# Reading a Binder Interface, One Substitution at a Time

The target was a DUF2141 domain-containing protein from Betaproteobacteria, and the sequence shown may be a single domain of it.

Target sequence: MSASAQAQTAPEPLNCPVLELQGVKPGEGTLRIAVYGSAESFNKKPVFSVTVAAPASSTYRLGLCGVSSAEAAVTLFQDINDNGKMDTNIIGIPSEPWGASGRPVMGPPSWDAAKVPVNGQPIVIKLN

The site was built mostly from loops. One stretch ran from M86 through P97 and included N89, I90, I91, I93 and P94. Another ran from P104 to P109, with M106 near its middle. N43, K44 and N128 lay in loops too, while W98 and K126 sat in strands. It was a surface of greasy side chains and prolines, with exposed backbone and a few polar groups among them.

The binder was a minibinder of 64 residues with three helices. Residue 10 sat in helix 1, residues 13 to 17 in the loop after it, residues 18 to 23 in helix 2, and residues 49 to 63 in helix 3.

Starting binder: QSFEEFFKKVMESGNYSEHFREVVEMFKKFYEENGGKFSKEMREMFRKFVEEYRKMFEKFFENQ

Structure prediction before any mutation:
């Protein structure tokens, strides 16, 4: 009976990678996290987004349940003043912590640099 | 602003990617080894490098 109030069977912990963030400024503002499932959607239409208050610790762990693609890319920034945007300094360079999954690159990540397999391994992002 | 003011602001601020920071540190090393001077060509290269970095991030974060 699908109208039951009991929890749905949730067999999918195998597809729920753990995201670990390092270098968070403790207790300051909001973490804005976006998860993408393809090159075509990268930095345009996330599979989902997470907005959470910054933790009291410099590390943060989150289960990314709901990713069904074989690969994913994660981007985020810490919105210190909670204005919904990445702030820049007076020369126009990002002035809030930010990061992406995958391989480090010179500029902002591309899909090819940020993509990682969704295979149960933790995704670790050190914020810049 | 003068080049020295611009250079100092880049050195002192920003949340740079690891690779961008390595390039900035390389420019800093050359500047210090050259007695706190850059040629006109090096100044133009540095300004262009920083401006290209700024433009990439401006575009990237406009979708957030």
């Amino acid at each position: 009976m699908s109208a039951s109030a009991q929890a749905q069977t949730a067999p999918e912990p195998l597809n729920c990678p753990v995201l670990e963030l390092q270098g968070v400024k403790p207790g300051e503002g909001t973490l804005r996290i976006a998860v993408y499932g393809s090159a075509e959607s990268f930095n345009k239409k996330p599979v989902f987004s997470v907005t959470v208050a910054a933790p009291a610790s410099s590390t943060y762990r989150l289960g990314l349940c709901g990713v069904s693609s074989a690969e994913a890319a994660v981007t985020l920034f810490q919105d210190i003043n909670d204005n919904g945007k990445m702030d820049t300094n007076i020369i126009g360079i990002p002035s809030e912590p930010w990061g992406a999954s995958g391989r480090p690159v010179m500029g902002p990540p591309s899909w090819d640099a940020a993509k990682v397999p969704v295979n149960g391994q933790p995704i670790v992002i050190k914020l810049n | 602003q003068s080049f020295e003011e611009f250079f100092k602001k880049v050195m002192e601020s920003g949340n740079y990617s690891e690779h961008f920071r390595e390039v900035v540190e390389m420019f800093k090393k050359f500047y210090e080894e050259n007695g706190g001077k850059f040629s006109k060509e090096m100044r133009e290269m540095f300004r262009k490098f920083v401006e290209e970095y700024r433009k990439m991030f401006e575009k990237f974060f406009e979708n957030q």

Everything said here about structure and binding was calculated; none of it was measured in a laboratory. The starting binder had no dependable modelled placement on the target, so its contacts could not be named. Each candidate was compared with the parent sequence, meaning the best design so far.

## Candidate 1: H19S

This substitution sat in helix 2 and exchanged histidine's ring for serine's small hydroxyl group. What H19 touched could not be said, because the parent sequence had no reliable pose.

Carrying H19S, the binder was predicted to be no different from the parent sequence, which stayed in place. S19 had no trustworthy contacts either, so the model offered no structural reason for the result.

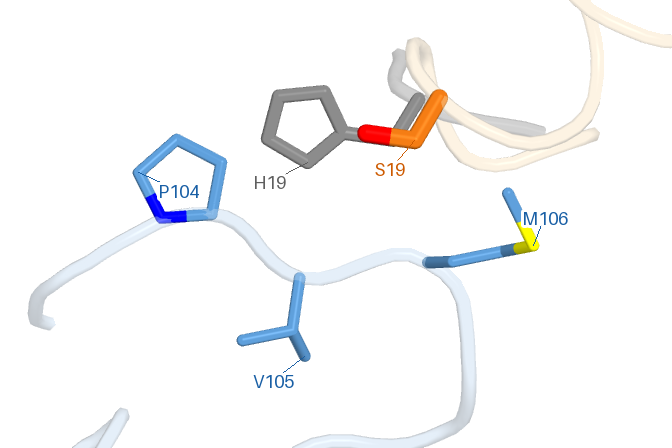
Close-up of H19S with the target's P104, V105 and M106; the old side chain is gray, the new one orange and the target's residues blue. Throughout, dashed lines are the polar contacts of just the one model drawn; the description keeps to bonds found in a majority of the models.

## Candidate 2: V10Y

Here the compact, greasy V10 of helix 1 became a tyrosine, much larger and carrying a hydroxyl. The contacts of V10 were undefined.

Swap in V10Y, and the binder was predicted to end up weaker, so the parent sequence was kept. No reliable contacts appeared for Y10. Its extra bulk may have been unwelcome, but that is only an inference from size.

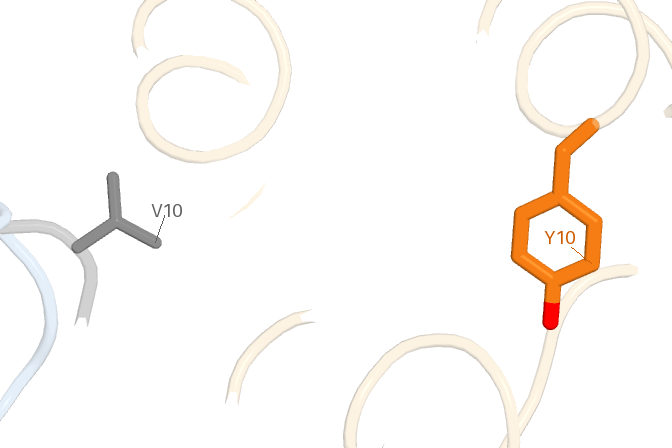
Close-up of V10Y, with the old binder laid onto the new pose; no target residue is close enough to be drawn.

## Candidate 3: N15F

N15 sat in the loop between helices 1 and 2. The substitution replaced its polar amide with a large, greasy ring. Again, no contact of the old residue could be assigned with confidence.

For N15F, predicted binding to the target was lower, and the substitution was dropped. F15 had no dependable pose. One possible reason is that phenylalanine cannot offer the polar side chain that asparagine does.

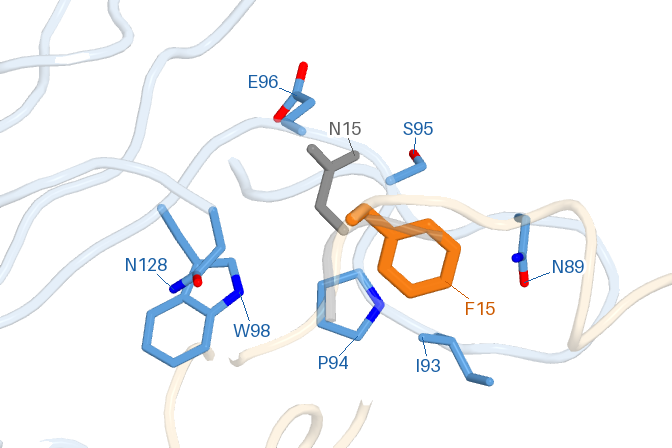
Close-up of N15F with the target's N89, I93, P94, S95, E96, W98 and N128.

## Candidate 4: N15G

The same loop position was tried with glycine, which removed the side chain altogether. The parent sequence was unchanged, so N15 still had no contacts that could be relied on.

Carrying N15G, the binder was probably no different from the parent sequence, by the model's estimate, and the asparagine stayed. With no settled pose for G15, the contacts could not explain why losing the side chain cost so little here.

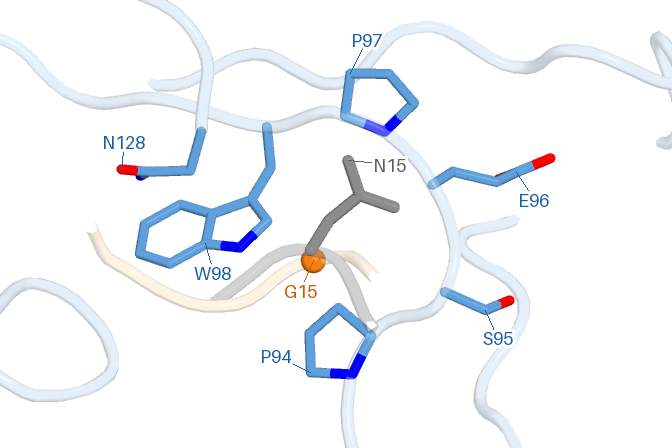
Close-up of N15G with the target's P94, S95, E96, P97, W98 and N128.

## Candidate 5: V10I

Back in helix 1, V10 became isoleucine, a small step up in size that kept the greasy character. The old residue's contacts remained unknown.

Swap in V10I, and the binder was expected to bind just like the parent sequence, which was retained. I10 had no dependable contacts. The likeness of the two side chains fits the result, though it does not prove the cause.

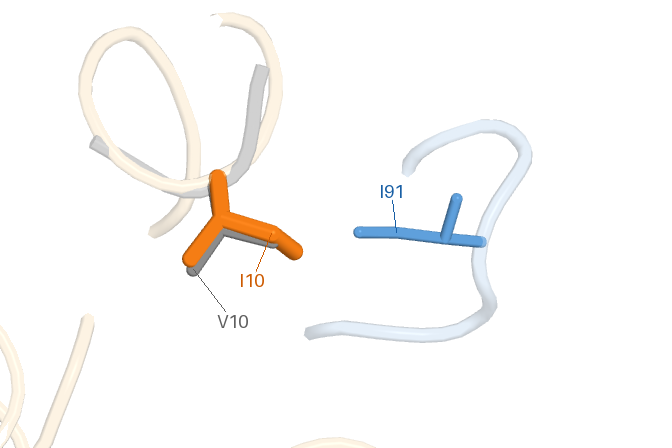
Close-up of V10I with the target's I91.

## Candidate 6: F57W

This substitution moved to helix 3 and traded one aromatic side chain for a larger one. F57 had no contacts that could be named.

For F57W, predicted binding to the target was far higher, and the substitution was carried forward. The model now placed the binder with confidence, with W57 packed against the target's M86, P94, W98 and P108. Tryptophan's broad aromatic surface probably suits that greasy patch. Since this was a single substitution, the gain belongs to it.

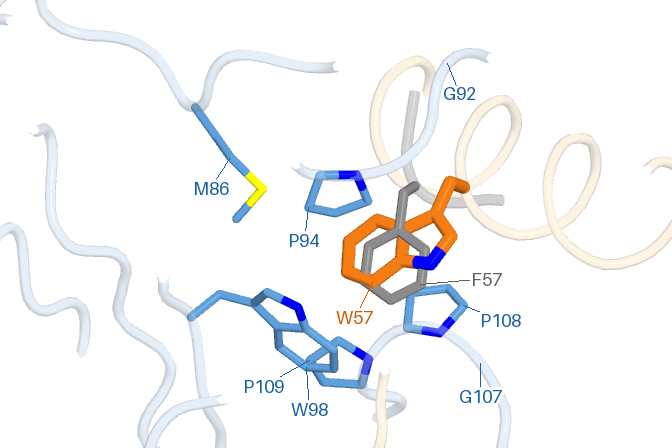
Close-up of F57W with the target's M86, G92, P94, W98, G107, P108 and P109.

## Candidate 7: S13F, F20Y and F49Y

With a settled pose, old contacts could be read. S13, in the first loop, hydrogen-bonded to the target's N89. F20, in helix 2, packed against M106, and F49, in helix 3, only brushed the same methionine. The three substitutions gave S13 a greasy ring and the two phenylalanines a hydroxyl each.

Carrying all three, the binder was probably much weaker than the parent sequence, according to the prediction, and none was kept. The confident pose was gone, along with any contacts that could be read. Adding polar hydroxyls near M106 may have hurt, but the three changes cannot be separated.

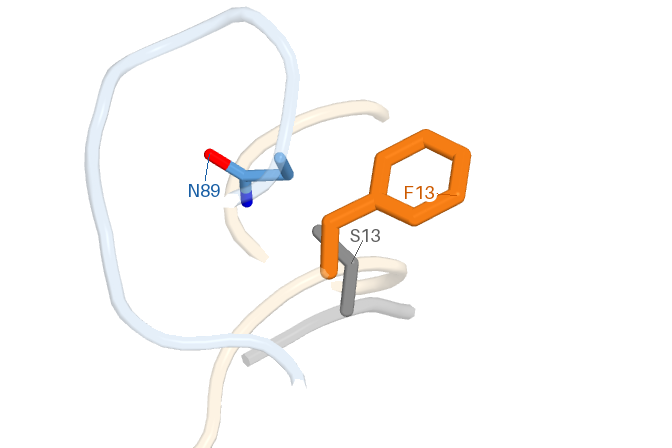
Close-up of S13F with the target's N89.

## Candidate 8: N15T, W57M and F60I

N15 was well occupied in the parent sequence. Its backbone hydrogen-bonded with the backbone of P94 and also with W98. Its side chain hydrogen-bonded to the backbone of E96 and N128, and it packed against S95, E96 and N128. W57 held M86, P94, W98 and P108. F60 packed on N43, P108 and P109, with a backbone hydrogen bond to N43.

Swap in these three, and the binder was predicted to end up far weaker; the parent sequence stood. No reliable contacts remained. Two aromatic surfaces were lost together, a plausible reason, but N15T changed as well and the blame cannot be divided.

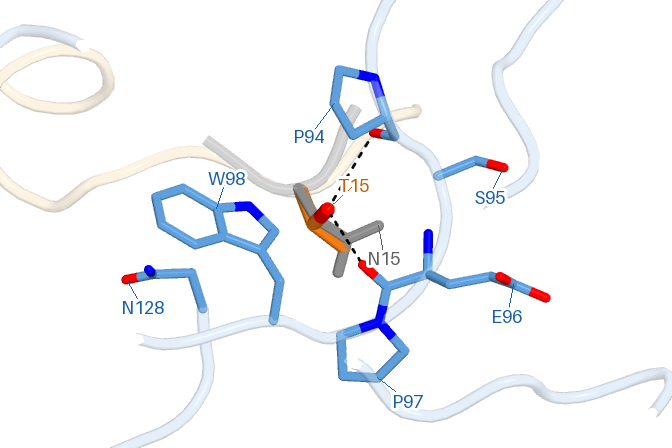
Close-up of N15T with the target's P94, S95, E96, P97, W98 and N128.

## Candidate 9: F20Y, Y53W and F60L

F20 packed on the target's M106. Y53, in helix 3, lay against I93, M106 and G107. F60 covered N43, P108 and P109 while its backbone hydrogen-bonded to N43. The substitutions added a hydroxyl at 20, enlarged the ring at 53 and removed the ring at 60.

For this trio, predicted binding to the target was much lower, and it was set aside. The pose was no longer dependable. Losing the flat ring at 60 may have contributed, though nothing here isolates it.

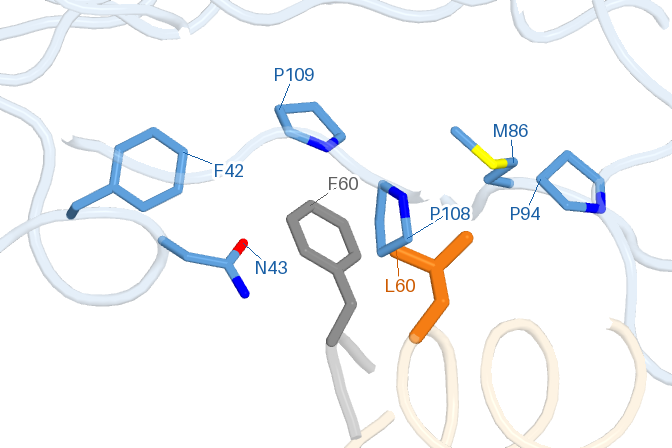
Close-up of F60L, the variant laid onto the earlier design's pose, with the target's F42, N43, M86, P94, P108 and P109.

## Candidate 10: E18L

E18 opened helix 2 and made only a light contact with the target's N128. The substitution replaced its negative charge with a greasy side chain.

Carrying E18L, the binder was probably much weaker than the parent sequence, the model suggested, so the glutamate stayed. L18 had no confident contacts. So faint an old contact does not explain so large a drop; the lost charge, with the target's positive K126 in the same site, is a reasonable suspect.

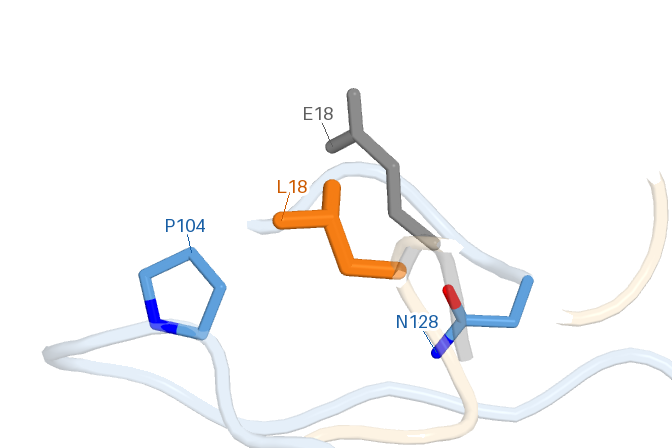
Close-up of E18L, the variant laid onto the earlier design's pose, with the target's P104 and N128.

## Candidate 11: Y53F, R54K and F60Y

These three sat close together in helix 3. Y53 packed on I93, M106 and G107, R54 on I91 and G92, and F60 on N43, P108 and P109, with its backbone hydrogen bond to N43. Each new side chain resembled the old: a hydroxyl left 53, one arrived at 60, and the positive charge stayed at 54.

Swap them in, and the binder was expected to bind just like the parent sequence, which was kept. F53 and Y60 held all their predecessors' contacts, while K54 kept I91 but lost G92. W57 also reached G107 and P109, and S17 let go of W98. Similar chemistry probably explains the similar result.

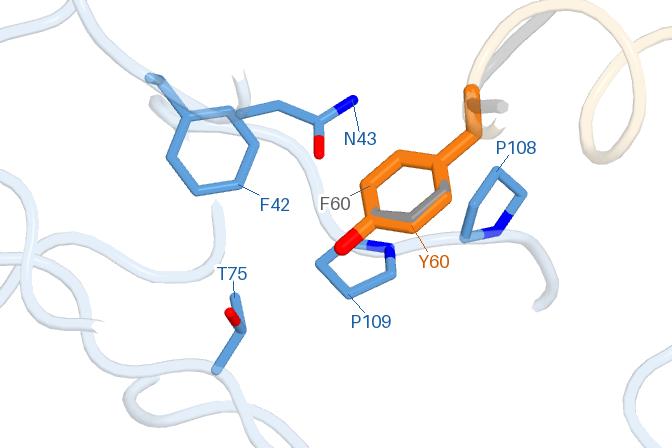
Close-up of F60Y with the target's F42, N43, T75, P108 and P109.

## Candidate 12: S13D

S13 hydrogen-bonded to the target's N89. Here it became aspartate, still polar but now negatively charged.

For S13D, predicted binding to the target held steady, and serine remained in the parent sequence. D13 made no lasting contact with the target, so the lost hydrogen bond seems to have been worth little by itself.

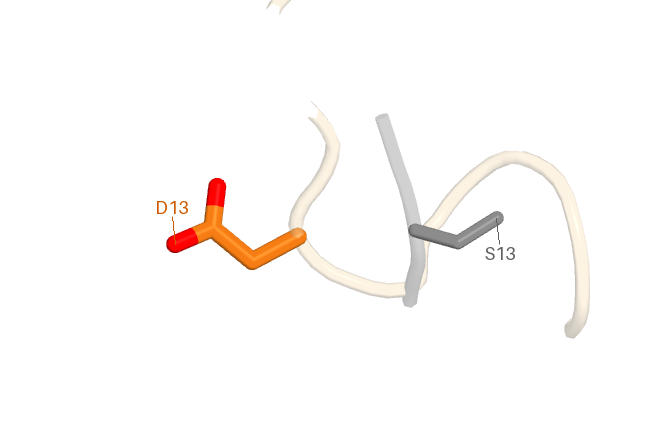
Close-up of S13D, with the old binder laid onto the new pose; no target residue is close enough to be drawn.

## Candidate 13: N15Y, Y53L and N63M

N15 held its web of hydrogen bonds to P94, E96, W98 and N128, as well as its packing. Y53 packed on I93, M106 and G107. N63, near the end of helix 3, lightly touched N43 and K44. The substitutions put a ring in the loop, removed one at 53 and made 63 greasy.

Carrying all three, the binder was probably weaker than the parent sequence, as modelled, and they were not kept. Y15 only grazed N128, and L53 kept I93 alone. M63 did pack on N43, F60 gained F42, and W57 gained G107 and P109, but S17 lost W98. The lost polar contacts at 15 are a likely factor, not an isolated one.

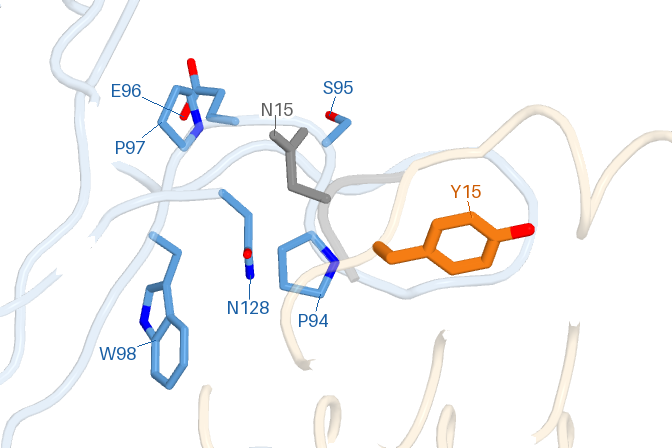
Close-up of N15Y with the target's P94, S95, E96, P97, W98 and N128.

## Candidate 14: E18D, F60W and N63A

E18 lightly touched N128, and N63 did the same with N43 and K44. F60 packed on N43, P108 and P109 and kept its backbone hydrogen bond to N43. The substitutions shortened the acid at 18, enlarged the aromatic at 60 and trimmed 63 to a methyl group.

Swap in this trio, and the binder was predicted to end up stronger; all three were carried forward. D18 and A63 kept their light touches. W60 kept the hydrogen bond, N43 and P108 but lost P109, while S13 now packed on N89. Contacts this similar do not explain the gain, and no single substitution can claim it.

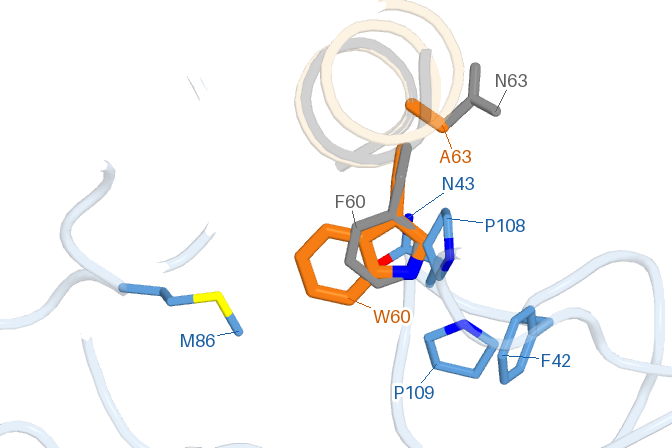
Close-up of F60W and N63A with the target's F42, N43, M86, P108 and P109.

## Candidate 15: F20M

F20 packed on the target's M106. This substitution kept a greasy side chain but exchanged the rigid ring for methionine's flexible chain.

For F20M, predicted binding to the target was higher, and M20 joined the parent sequence. It still packed on M106. Nearby, Y53's side chain gained a hydrogen bond to the backbone of M106, R54 packed on G92, and W60 reached T75. A flexible side chain may simply fit better beside M106.

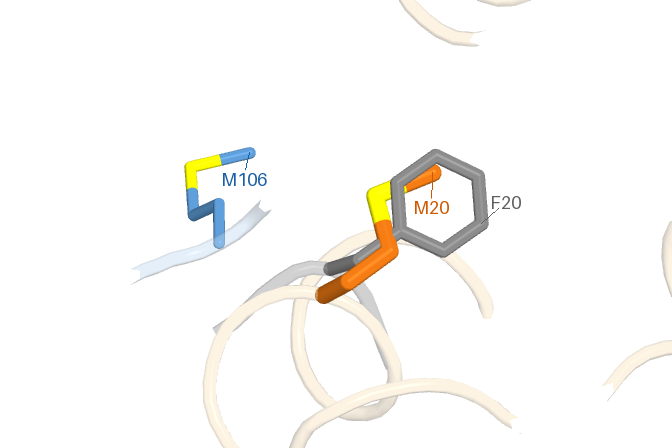
Close-up of F20M with the target's M106.

## Candidate 16: V23M

V23 sat further along helix 2 and only skimmed the target's M106. The substitution offered a longer, still greasy side chain.

Carrying V23M, the binder was predicted to be no different from the parent sequence, so valine stayed. M23 made no steady contact with the target. A position at the edge of the interface probably had little to give or lose.

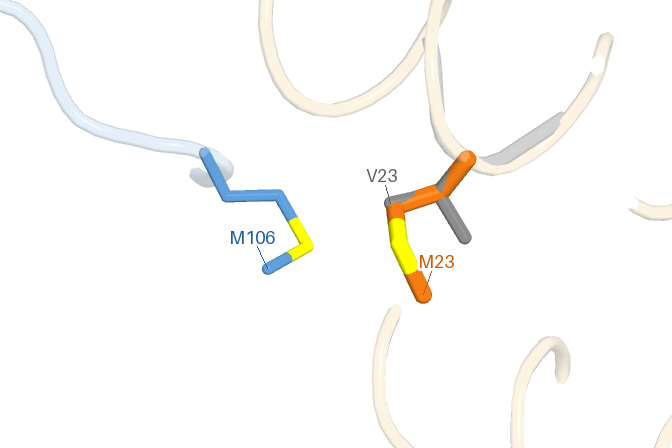
Close-up of V23M with the target's M106.

## Candidate 17: K9I, H19E, V50M and R54I

K9, in helix 1, packed on I90 and I91. H19 packed on P104, V105 and M106. V50 lightly touched I91 and I93, and R54 packed on I91 and G92. Two positive side chains became isoleucine, histidine became an acid, and valine became methionine.

Swap in all four, and the binder was predicted to end up stronger; the whole set was carried forward. I9 packed on N89, I90 and I91, and I54 on I91 and I93. E19 kept P104 and M106, while M50 kept only a light touch on I93. V10 lost I91, and Y53 lost its hydrogen bond to M106. Greasy side chains facing the target's isoleucines are a sensible reason, though the gain is shared.

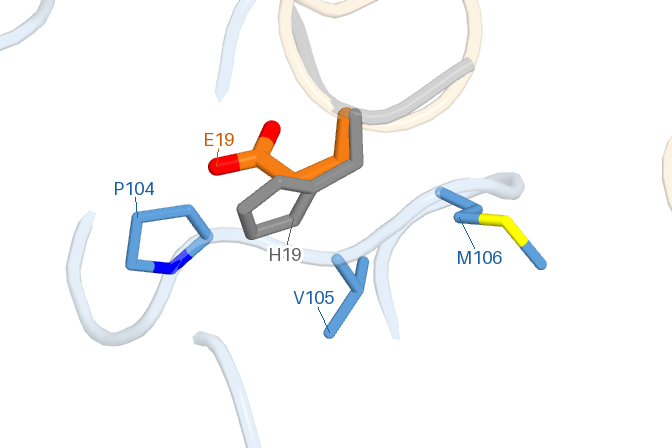
Close-up of H19E with the target's P104, V105 and M106.

## Candidate 18: S17I, Y53F, F61S and A63I

S17's side chain hydrogen-bonded to the backbone of V105 and M106. Y53 packed on I93 and G107, F61 on M86 and T88, and A63 lightly touched N43 and K44. The substitutions made 17 and 63 greasy, took the hydroxyl from 53 and replaced the ring at 61 with a small polar group.

For this set, predicted binding to the target was much lower, and the parent sequence was kept. No confident contacts survived. Isoleucine cannot make serine's side-chain hydrogen bonds, a likely part of the loss, but the four changes came as one.

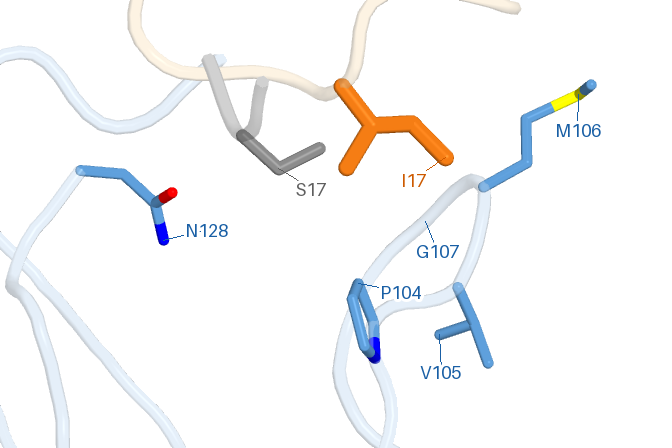
Close-up of S17I with the target's P104, V105, M106, G107 and N128.

## Candidate 19: M20F, I54R and W60F

M20 packed on M106, and I54 on I91 and I93. W60 covered N43, M86, P108 and P109, with its backbone hydrogen bond to N43. Each substitution restored the residue found in the starting binder.

Carrying these three, the binder was probably weaker than the parent sequence, by prediction, and they were not adopted. F20 kept M106, but R54 lost I93 and F60 lost M86. Y53 regained its hydrogen bond to the backbone of M106 and lost G107; W57 traded M86 for P109, and I9 lost N89. Less greasy contact is a fair inference for the drop, without singling out one change.

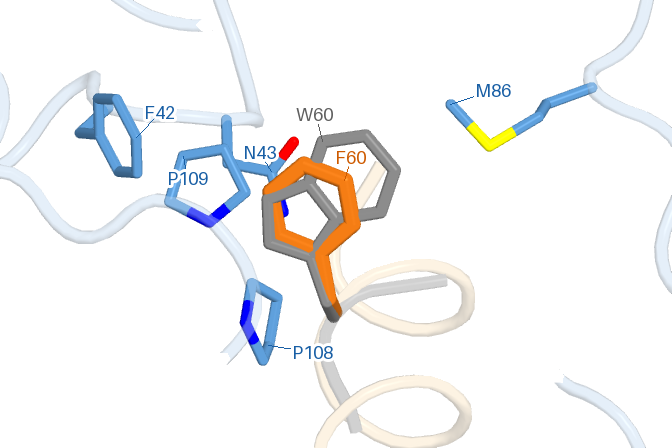
Close-up of W60F with the target's F42, N43, M86, P108 and P109.

## The best design, and what this target wants

The best design was candidate 17, predicted to bind far more strongly than the starting binder, with a confident modelled interface.

Final binder: QSFEEFFKIVMESGNYSDEMREVVEMFKKFYEENGGKFSKEMREMFRKFMEEYIKMWEKWFEAQ

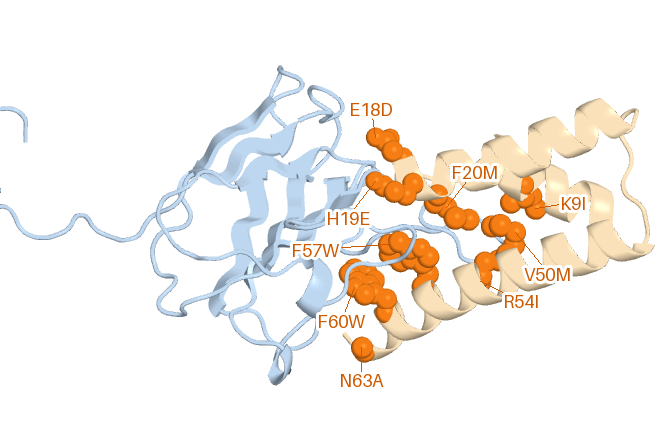
The whole final complex, with the target in pale blue, the binder in pale orange and the side chains that differ from the start as orange spheres.

The predictions favored a broad aromatic anchor in helix 3. Tryptophan at 57 had the clearest support, because it was tested alone; it met M86, P94, W98, G107 and P108. Position 60 also favored an aromatic, with tryptophan in the best design. Leucine and isoleucine there appeared only in sets that fared far worse, so their own cost is unknown.

Around I90, I91 and I93, greasy side chains at 9 and 54 looked suitable, although both isoleucines arrived in a group. At 20, methionine against M106 was favored over phenylalanine in a single test. Tyrosine at 20 appeared only in losing sets.

The first loop needed more polar care. N15 hydrogen-bonded around P94, E96, W98 and N128, and large rings there went with weaker predictions. Glycine was tolerated, but only before the pose had settled. S17 reached the backbone of V105 and M106, and its loss was tested only in company. S13 seemed more forgiving, since aspartate was neutral.

At 18, an acid was favored: leucine alone was predicted to cost a great deal, and D18 formed a salt bridge with the target's K126 in the final model. The main things to avoid, then, were greasy replacements at 18, bulky rings at 15, and giving up the aromatic surface at 57 and 60.